# Tuning an antibody against a helix-turn-helix protein

The target is a helix-turn-helix domain-containing protein from Ktedonobacterales: MSQRRSDVVLAPVMQSGDVPLLLLTITQAAQRLNVSRSLLYDLVLSGEMVSIKIKKARRIPVAELEAFIQKQLQGGKDDE

The starting binder is an antibody Fv: VH: QVQLQQSGAEVMKPGASVKISCKGTGYTFDDYEIEWVKQRPGHGLERIGEIEPFDGNTNYNEKFRGKATFTADKSSKTAYMQLSSLTSEDSAVYYCARINMAIDVFEYWGQGTSVTVSS VL: DVLMTQTPLSLPVSLGDQASISCRSSQSYDGNDLSNSLEWYLQKPGQSPKLLIYKVSNRASGVPDRFSGSGSGTDFTLKISRVEAEDLGVYYCFQEYGSSMTFGGGTKLEIK

The site centres on target Arg37, with Ser38 and Tyr41 on the same helix and positively charged Lys56 and Arg59 in a second patch. The antibody meets both areas with acidic side chains.

Antibody residues are labelled heavy-chain or light-chain and numbered sequentially along each chain; unlabelled residues are the target's. All structures and binding effects here are computed, not measured. Each mutant is built on the baseline, the best design so far.

## 1. Light-chain p.Asn36Gln

The original asparagine, in CDR-L1, only grazes Ser36, Ser38, Leu39 and Asp42. With glutamine, predicted binding is about the same, so the baseline stays. The model cannot place this mutant reliably, leaving its contacts unknown.

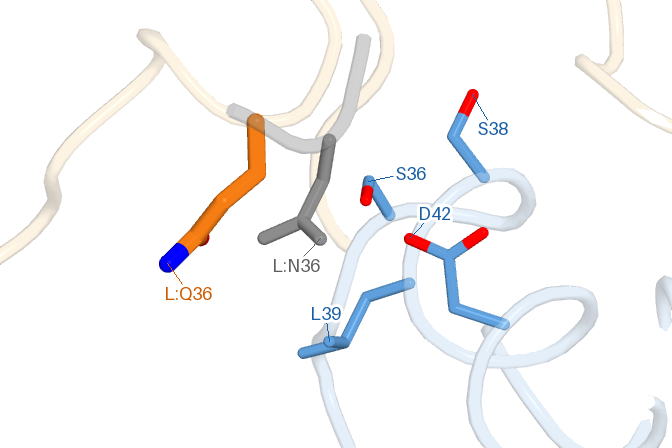
Light-chain p.Asn36Gln near Ser36, Ser38, Leu39 and Asp42, with the old side chain gray, the new one orange and target residues blue. The close-ups each come from a single predicted structure, whose polar contacts are dashed; the text goes by what most predictions agree on, which may be fewer bonds.

## 2. Heavy-chain p.Phe54Glu and light-chain p.Glu96Asp

The phenylalanine lies against Lys55, Lys56 and Ala57. The light-chain glutamate touches Ser36 and hydrogen-bonds to the backbone of Arg37 and Ser38. This mutant is predicted to bind more tightly and becomes the baseline.

Heavy-chain Glu54 still touches Lys56 and Ala57, where its negative charge plausibly suits the lysine. Light-chain Asp96 rests against Arg37 and hydrogen-bonds to both backbones and the Ser38 side chain. Either replacement could account for the gain.

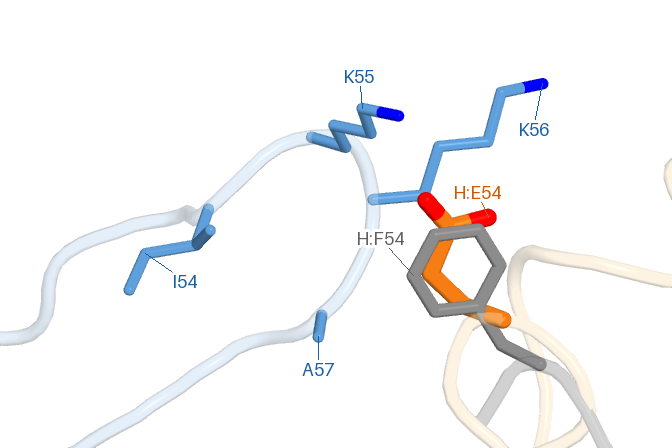
Heavy-chain p.Phe54Glu beside target Ile54, Lys55, Lys56 and Ala57.

## 3. Heavy-chain p.Asp55Tyr and light-chain p.Tyr97Ile

The aspartate forms a salt bridge with Arg59, while the light-chain tyrosine hydrogen-bonds to Asn34 and touches Val35. The pair is predicted to bind more weakly and is dropped. No dependable structure emerges, but losing those polar contacts is a possible cause.

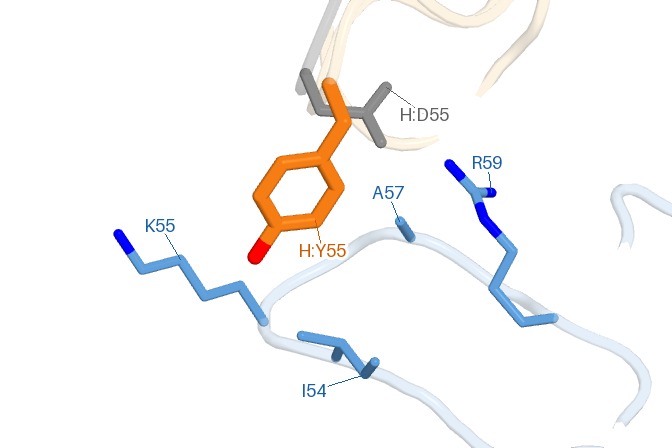
Heavy-chain p.Asp55Tyr near target Ile54, Ala57 and Arg59.

## 4. Heavy-chain p.Glu54Leu, p.Ile99Arg and p.Asp104Glu, with light-chain p.Asp33Ser

Heavy-chain Glu54 touches Lys56 and Ala57, and heavy-chain Ile99 touches Tyr41. Heavy-chain Asp104 pairs with Arg37, hydrogen-bonds to Ser38 and meets Tyr41. Light-chain Asp33 brushes Leu39.

The mutant is predicted to bind much more weakly and is discarded. Its pose is uncertain. An added arginine might repel Arg37, but the four effects cannot be separated.

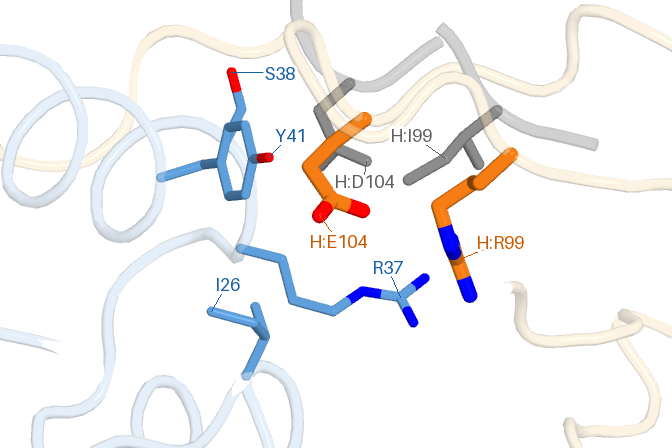
Heavy-chain p.Asp104Glu and p.Ile99Arg with target Ile26, Arg37, Ser38 and Tyr41.

## 5. Light-chain p.Lys55Thr

This CDR-L2 lysine forms a salt bridge with Asp42. With threonine, the antibody is predicted to bind much more weakly, so lysine stays. The new contacts are unresolved, but a short, neutral side chain cannot supply that charge pair, which probably explains the loss.

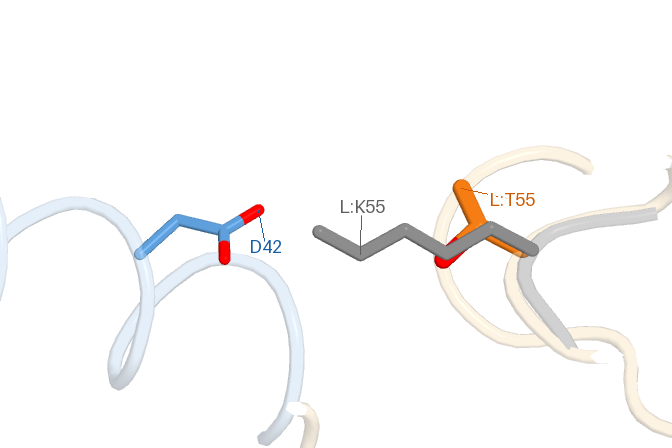
Light-chain p.Lys55Thr beside target Asp42.

## 6. Heavy-chain p.Asp104Asn

The aspartate engages Arg37, Ser38 and Tyr41. Its asparagine counterpart is predicted to bind more weakly and is not kept. There is no reliable pose, but asparagine preserves the shape while removing the charge, suggesting that the Arg37 salt bridge matters in this baseline.

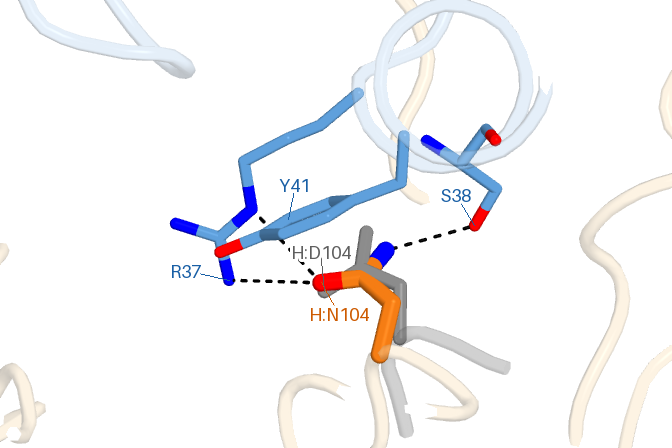
Heavy-chain p.Asp104Asn with target Arg37, Ser38 and Tyr41.

## 7. Heavy-chain p.Asp31Trp and p.Asp104Glu

The first aspartate skims Lys56 in this baseline; the second holds Arg37, Ser38 and Tyr41. Predicted to bind much more weakly, this mutant is set aside. Its geometry is unclear, though tryptophan's bulk or glutamate's extra length could disturb the fit.

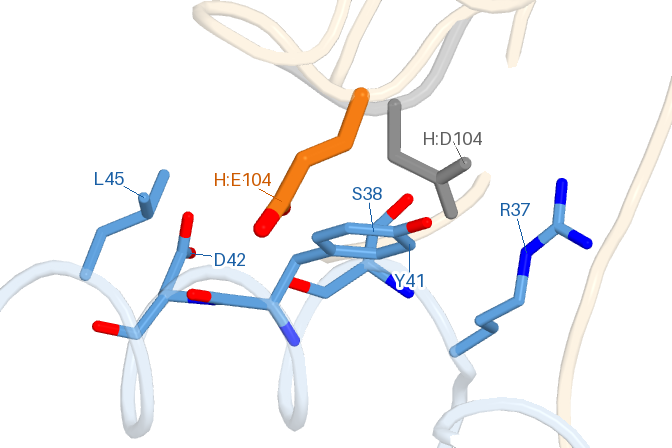
Heavy-chain p.Asp104Glu, overlaid on the baseline pose, near target Arg37, Ser38 and Tyr41.

## 8. Heavy-chain p.Asn57Val and p.Ala102Lys

The asparagine lightly touches Thr25 and Arg59, and the alanine just reaches Leu45. The mutant is predicted to bind more tightly, and both replacements carry forward. Those contacts stay faint, with the lysine also approaching Asp42. Charge attraction may help, but the contacts do not clearly explain the gain.

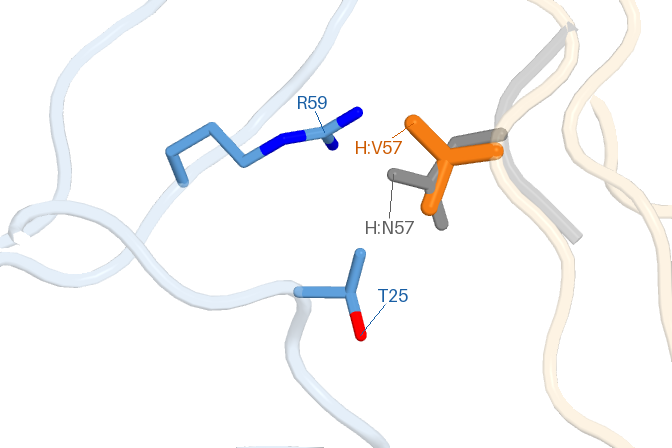
Heavy-chain p.Asn57Val near target Thr25 and Arg59.

## 9. Heavy-chain p.Met101Phe and light-chain p.Ser35Asn

The methionine rests on Tyr41, while the serine has no lasting target contact. This combination is predicted to bind more weakly, leaving the baseline unchanged. Phenylalanine keeps the Tyr41 contact, but heavy-chain Asp31 loses a salt bridge to Lys56, so the cost may be indirect.

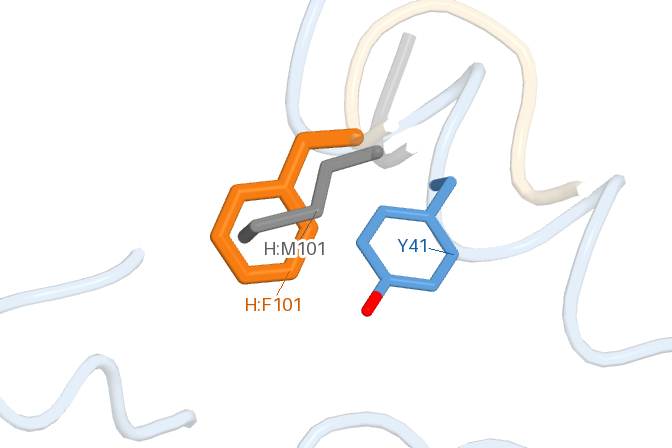
Heavy-chain p.Met101Phe beside target Tyr41.

## 10. Heavy-chain p.Glu50Asp and p.Ile99Glu

The original glutamate hydrogen-bonds to Thr27 and pairs with Arg37; the isoleucine touches Tyr41. The mutant is predicted to bind much more weakly and is dropped. Without a trustworthy pose, the shortened acid and a charge at a hydrophobic contact both remain suspects.

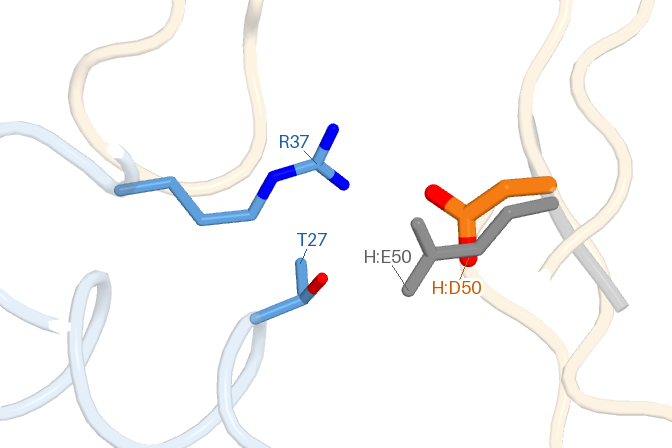
Heavy-chain p.Glu50Asp, overlaid on the baseline pose, with target Thr27 and Arg37.

## 11. Heavy-chain p.Asp55Met, p.Ile99Phe and p.Asp104Gly, with light-chain p.Ser35Asn

Heavy-chain Asp55 pairs with Arg59, the isoleucine meets Tyr41, and heavy-chain Asp104 engages Arg37, Ser38 and Tyr41. The serine has no steady partner. Together, the replacements give a mutant predicted to bind more tightly, which becomes the baseline.

Heavy-chain Met55 now touches Ala57, heavy-chain Phe99 lies against Arg37, and the glycine scarcely reaches Ser38. Heavy-chain Val57 settles onto Thr25, and heavy-chain Met101 onto Ile26 and Arg37. Meanwhile, heavy-chain Glu33 loses its Arg37 salt bridge and light-chain Asp96 loses its backbone hydrogen bonds.

Broader packing appears to outweigh the lost polar contacts. Aromatic rings pair well with arginine, and glycine may make room, but no single replacement can take the credit.

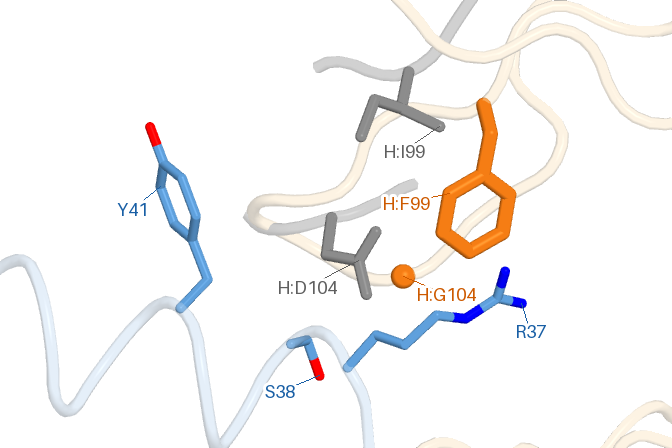
Heavy-chain p.Asp104Gly and p.Ile99Phe with target Arg37, Ser38 and Tyr41.

## 12. Heavy-chain p.Glu50Asp and p.Glu54Asp

The first glutamate holds Thr27 and Arg37, and the second touches Lys56 and Ala57. With both shortened, the antibody is predicted to bind much more weakly, so the glutamates stay.

Heavy-chain Asp50 keeps the salt bridge but loses Thr27, and heavy-chain Asp54 hardly reaches its neighbours. Heavy-chain Asn59 also loses a hydrogen bond to Gln31. Although heavy-chain Glu33 picks up Thr27 and Arg37, reach seems to matter beyond charge alone.

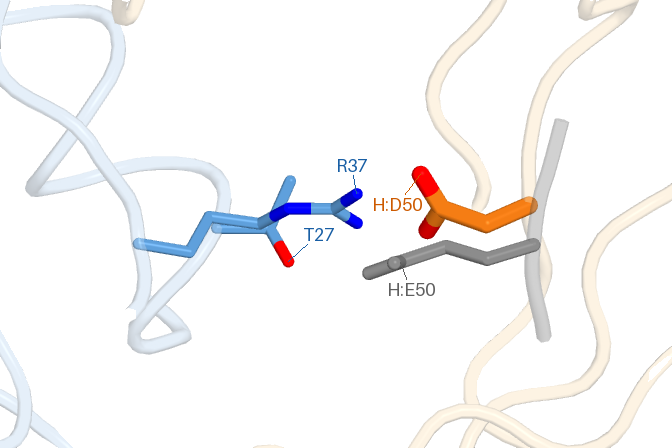
Heavy-chain p.Glu50Asp beside target Thr27 and Arg37.

## 13. Light-chain p.Asp96Glu

The aspartate now touches Ser36 and forms a salt bridge with Arg37. Restoring the starting glutamate yields a new baseline, predicted to bind more tightly. The longer side chain keeps those contacts and adds a hydrogen bond to the Arg37 backbone, the likely source of the gain.

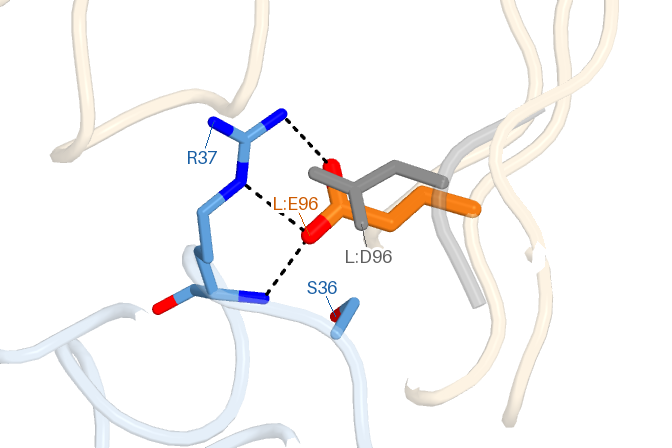
Light-chain p.Asp96Glu with target Ser36 and Arg37.

## 14. Heavy-chain p.Met101Phe

The methionine now nestles against Ile26, Arg37 and Tyr41. Phenylalanine leaves predicted binding essentially unchanged and is not adopted. It touches the same residues, suggesting that either hydrophobic side chain fits here.

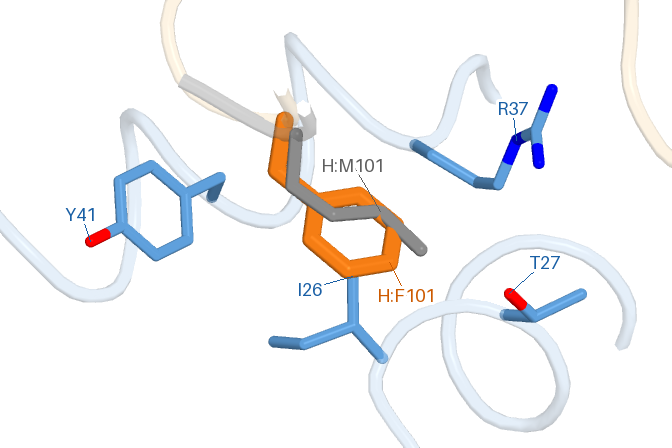
Heavy-chain p.Met101Phe among target Ile26, Thr27, Arg37 and Tyr41.

## 15. Heavy-chain p.Asp30Thr

This aspartate only brushes Lys56 in the baseline. The mutant is predicted to bind about as tightly, and aspartate stays. Threonine makes no steady target contact, so the position seems to contribute little.

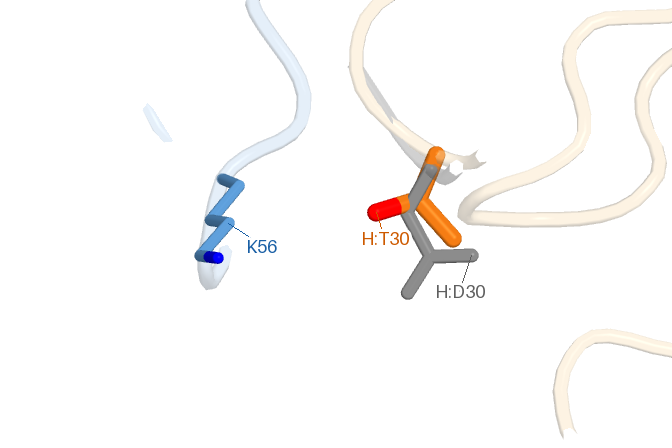
Heavy-chain p.Asp30Thr near target Lys56.

## 16. Heavy-chain p.Glu52Asp and light-chain p.Gly98Pro

The glutamate pairs with Arg59, and the glycine shares a backbone hydrogen bond with Val35. This mutant is predicted to bind much more weakly and is discarded. Its placement is uncertain. Aspartate may fall short of Arg59, while proline, rigid and lacking an amide hydrogen, may disrupt the backbone pairing.

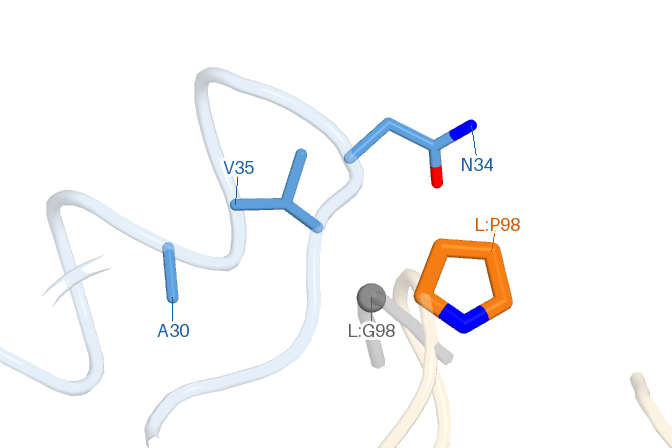
Light-chain p.Gly98Pro near target Ala30, Asn34 and Val35.

## 17. Heavy-chain p.Glu54Phe, p.Val57Asn, p.Lys102Ala and p.Gly104Asp

All four replacements restore starting residues. In the baseline, the glutamate touches Lys56 and Ala57, the valine Thr25, and the lysine Tyr41, while the glycine grazes Ser38. The result is predicted to bind much more weakly and is not kept.

The restored residues maintain that packing, and the asparagine hydrogen-bonds to Arg59. The aspartate hydrogen-bonds to Ser36 and Ser38 without recovering its Arg37 salt bridge. Heavy-chain Met101 loses Tyr41, which may contribute, but the contacts do not explain so large a drop.

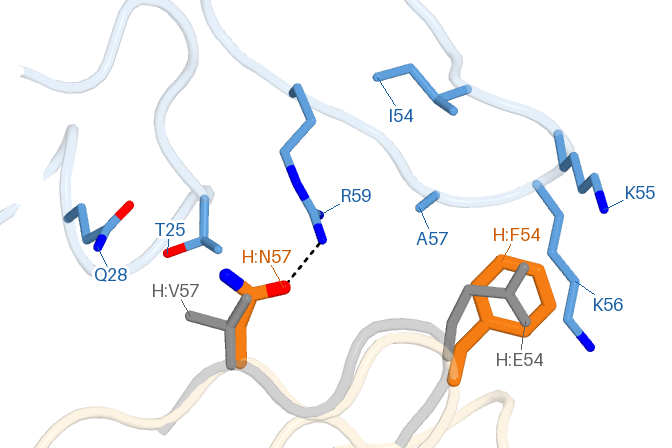
Heavy-chain p.Glu54Phe and p.Val57Asn near target Thr25, Lys55, Lys56, Ala57 and Arg59.

## What this target wants

The best design is mutant 13: VH: QVQLQQSGAEVMKPGASVKISCKGTGYTFDDYEIEWVKQRPGHGLERIGEIEPEMGVTNYNEKFRGKATFTADKSSKTAYMQLSSLTSEDSAVYYCARFNMKIGVFEYWGQGTSVTVSS VL: DVLMTQTPLSLPVSLGDQASISCRSSQSYDGNDLNNSLEWYLQKPGQSPKLLIYKVSNRASGVPDRFSGSGSGTDFTLKISRVEAEDLGVYYCFQEYGSSMTFGGGTKLEIK

It carries heavy-chain p.Phe54Glu, p.Asp55Met, p.Asn57Val, p.Ile99Phe, p.Ala102Lys and p.Asp104Gly, plus light-chain p.Ser35Asn. It is predicted to bind much more tightly than the start, with moderate confidence in the modelled interface.

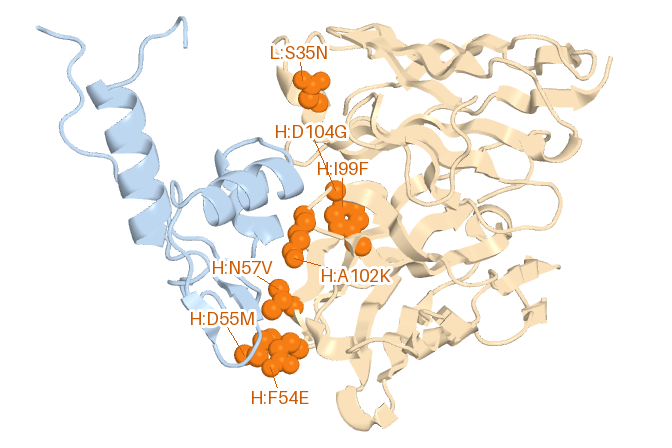
The final complex, with the target pale blue, the antibody pale orange and changed side chains as orange spheres.

The predictions favor long acidic side chains at the target's basic residues: heavy-chain Glu35 and Glu50 and light-chain Glu96 at Arg37, heavy-chain Glu52 at Arg59, and heavy-chain Glu54 beside Lys56.

They also favor hydrophobic packing around Ile26, Arg37 and Tyr41, supplied by heavy-chain Phe99 and methionine or phenylalanine at heavy-chain position 101. Heavy-chain Met55, Phe99 and Gly104 are supported as part of a group, as are heavy-chain Val57 and Lys102.

The predictions argue against replacing light-chain Lys55 with threonine. Less certainly, because the evidence comes from combined replacements, they disfavor shortening heavy-chain Glu50, Glu52 or Glu54, placing a charge at heavy-chain position 99, and giving up light-chain Tyr97 or Gly98 along Asn34 and Val35.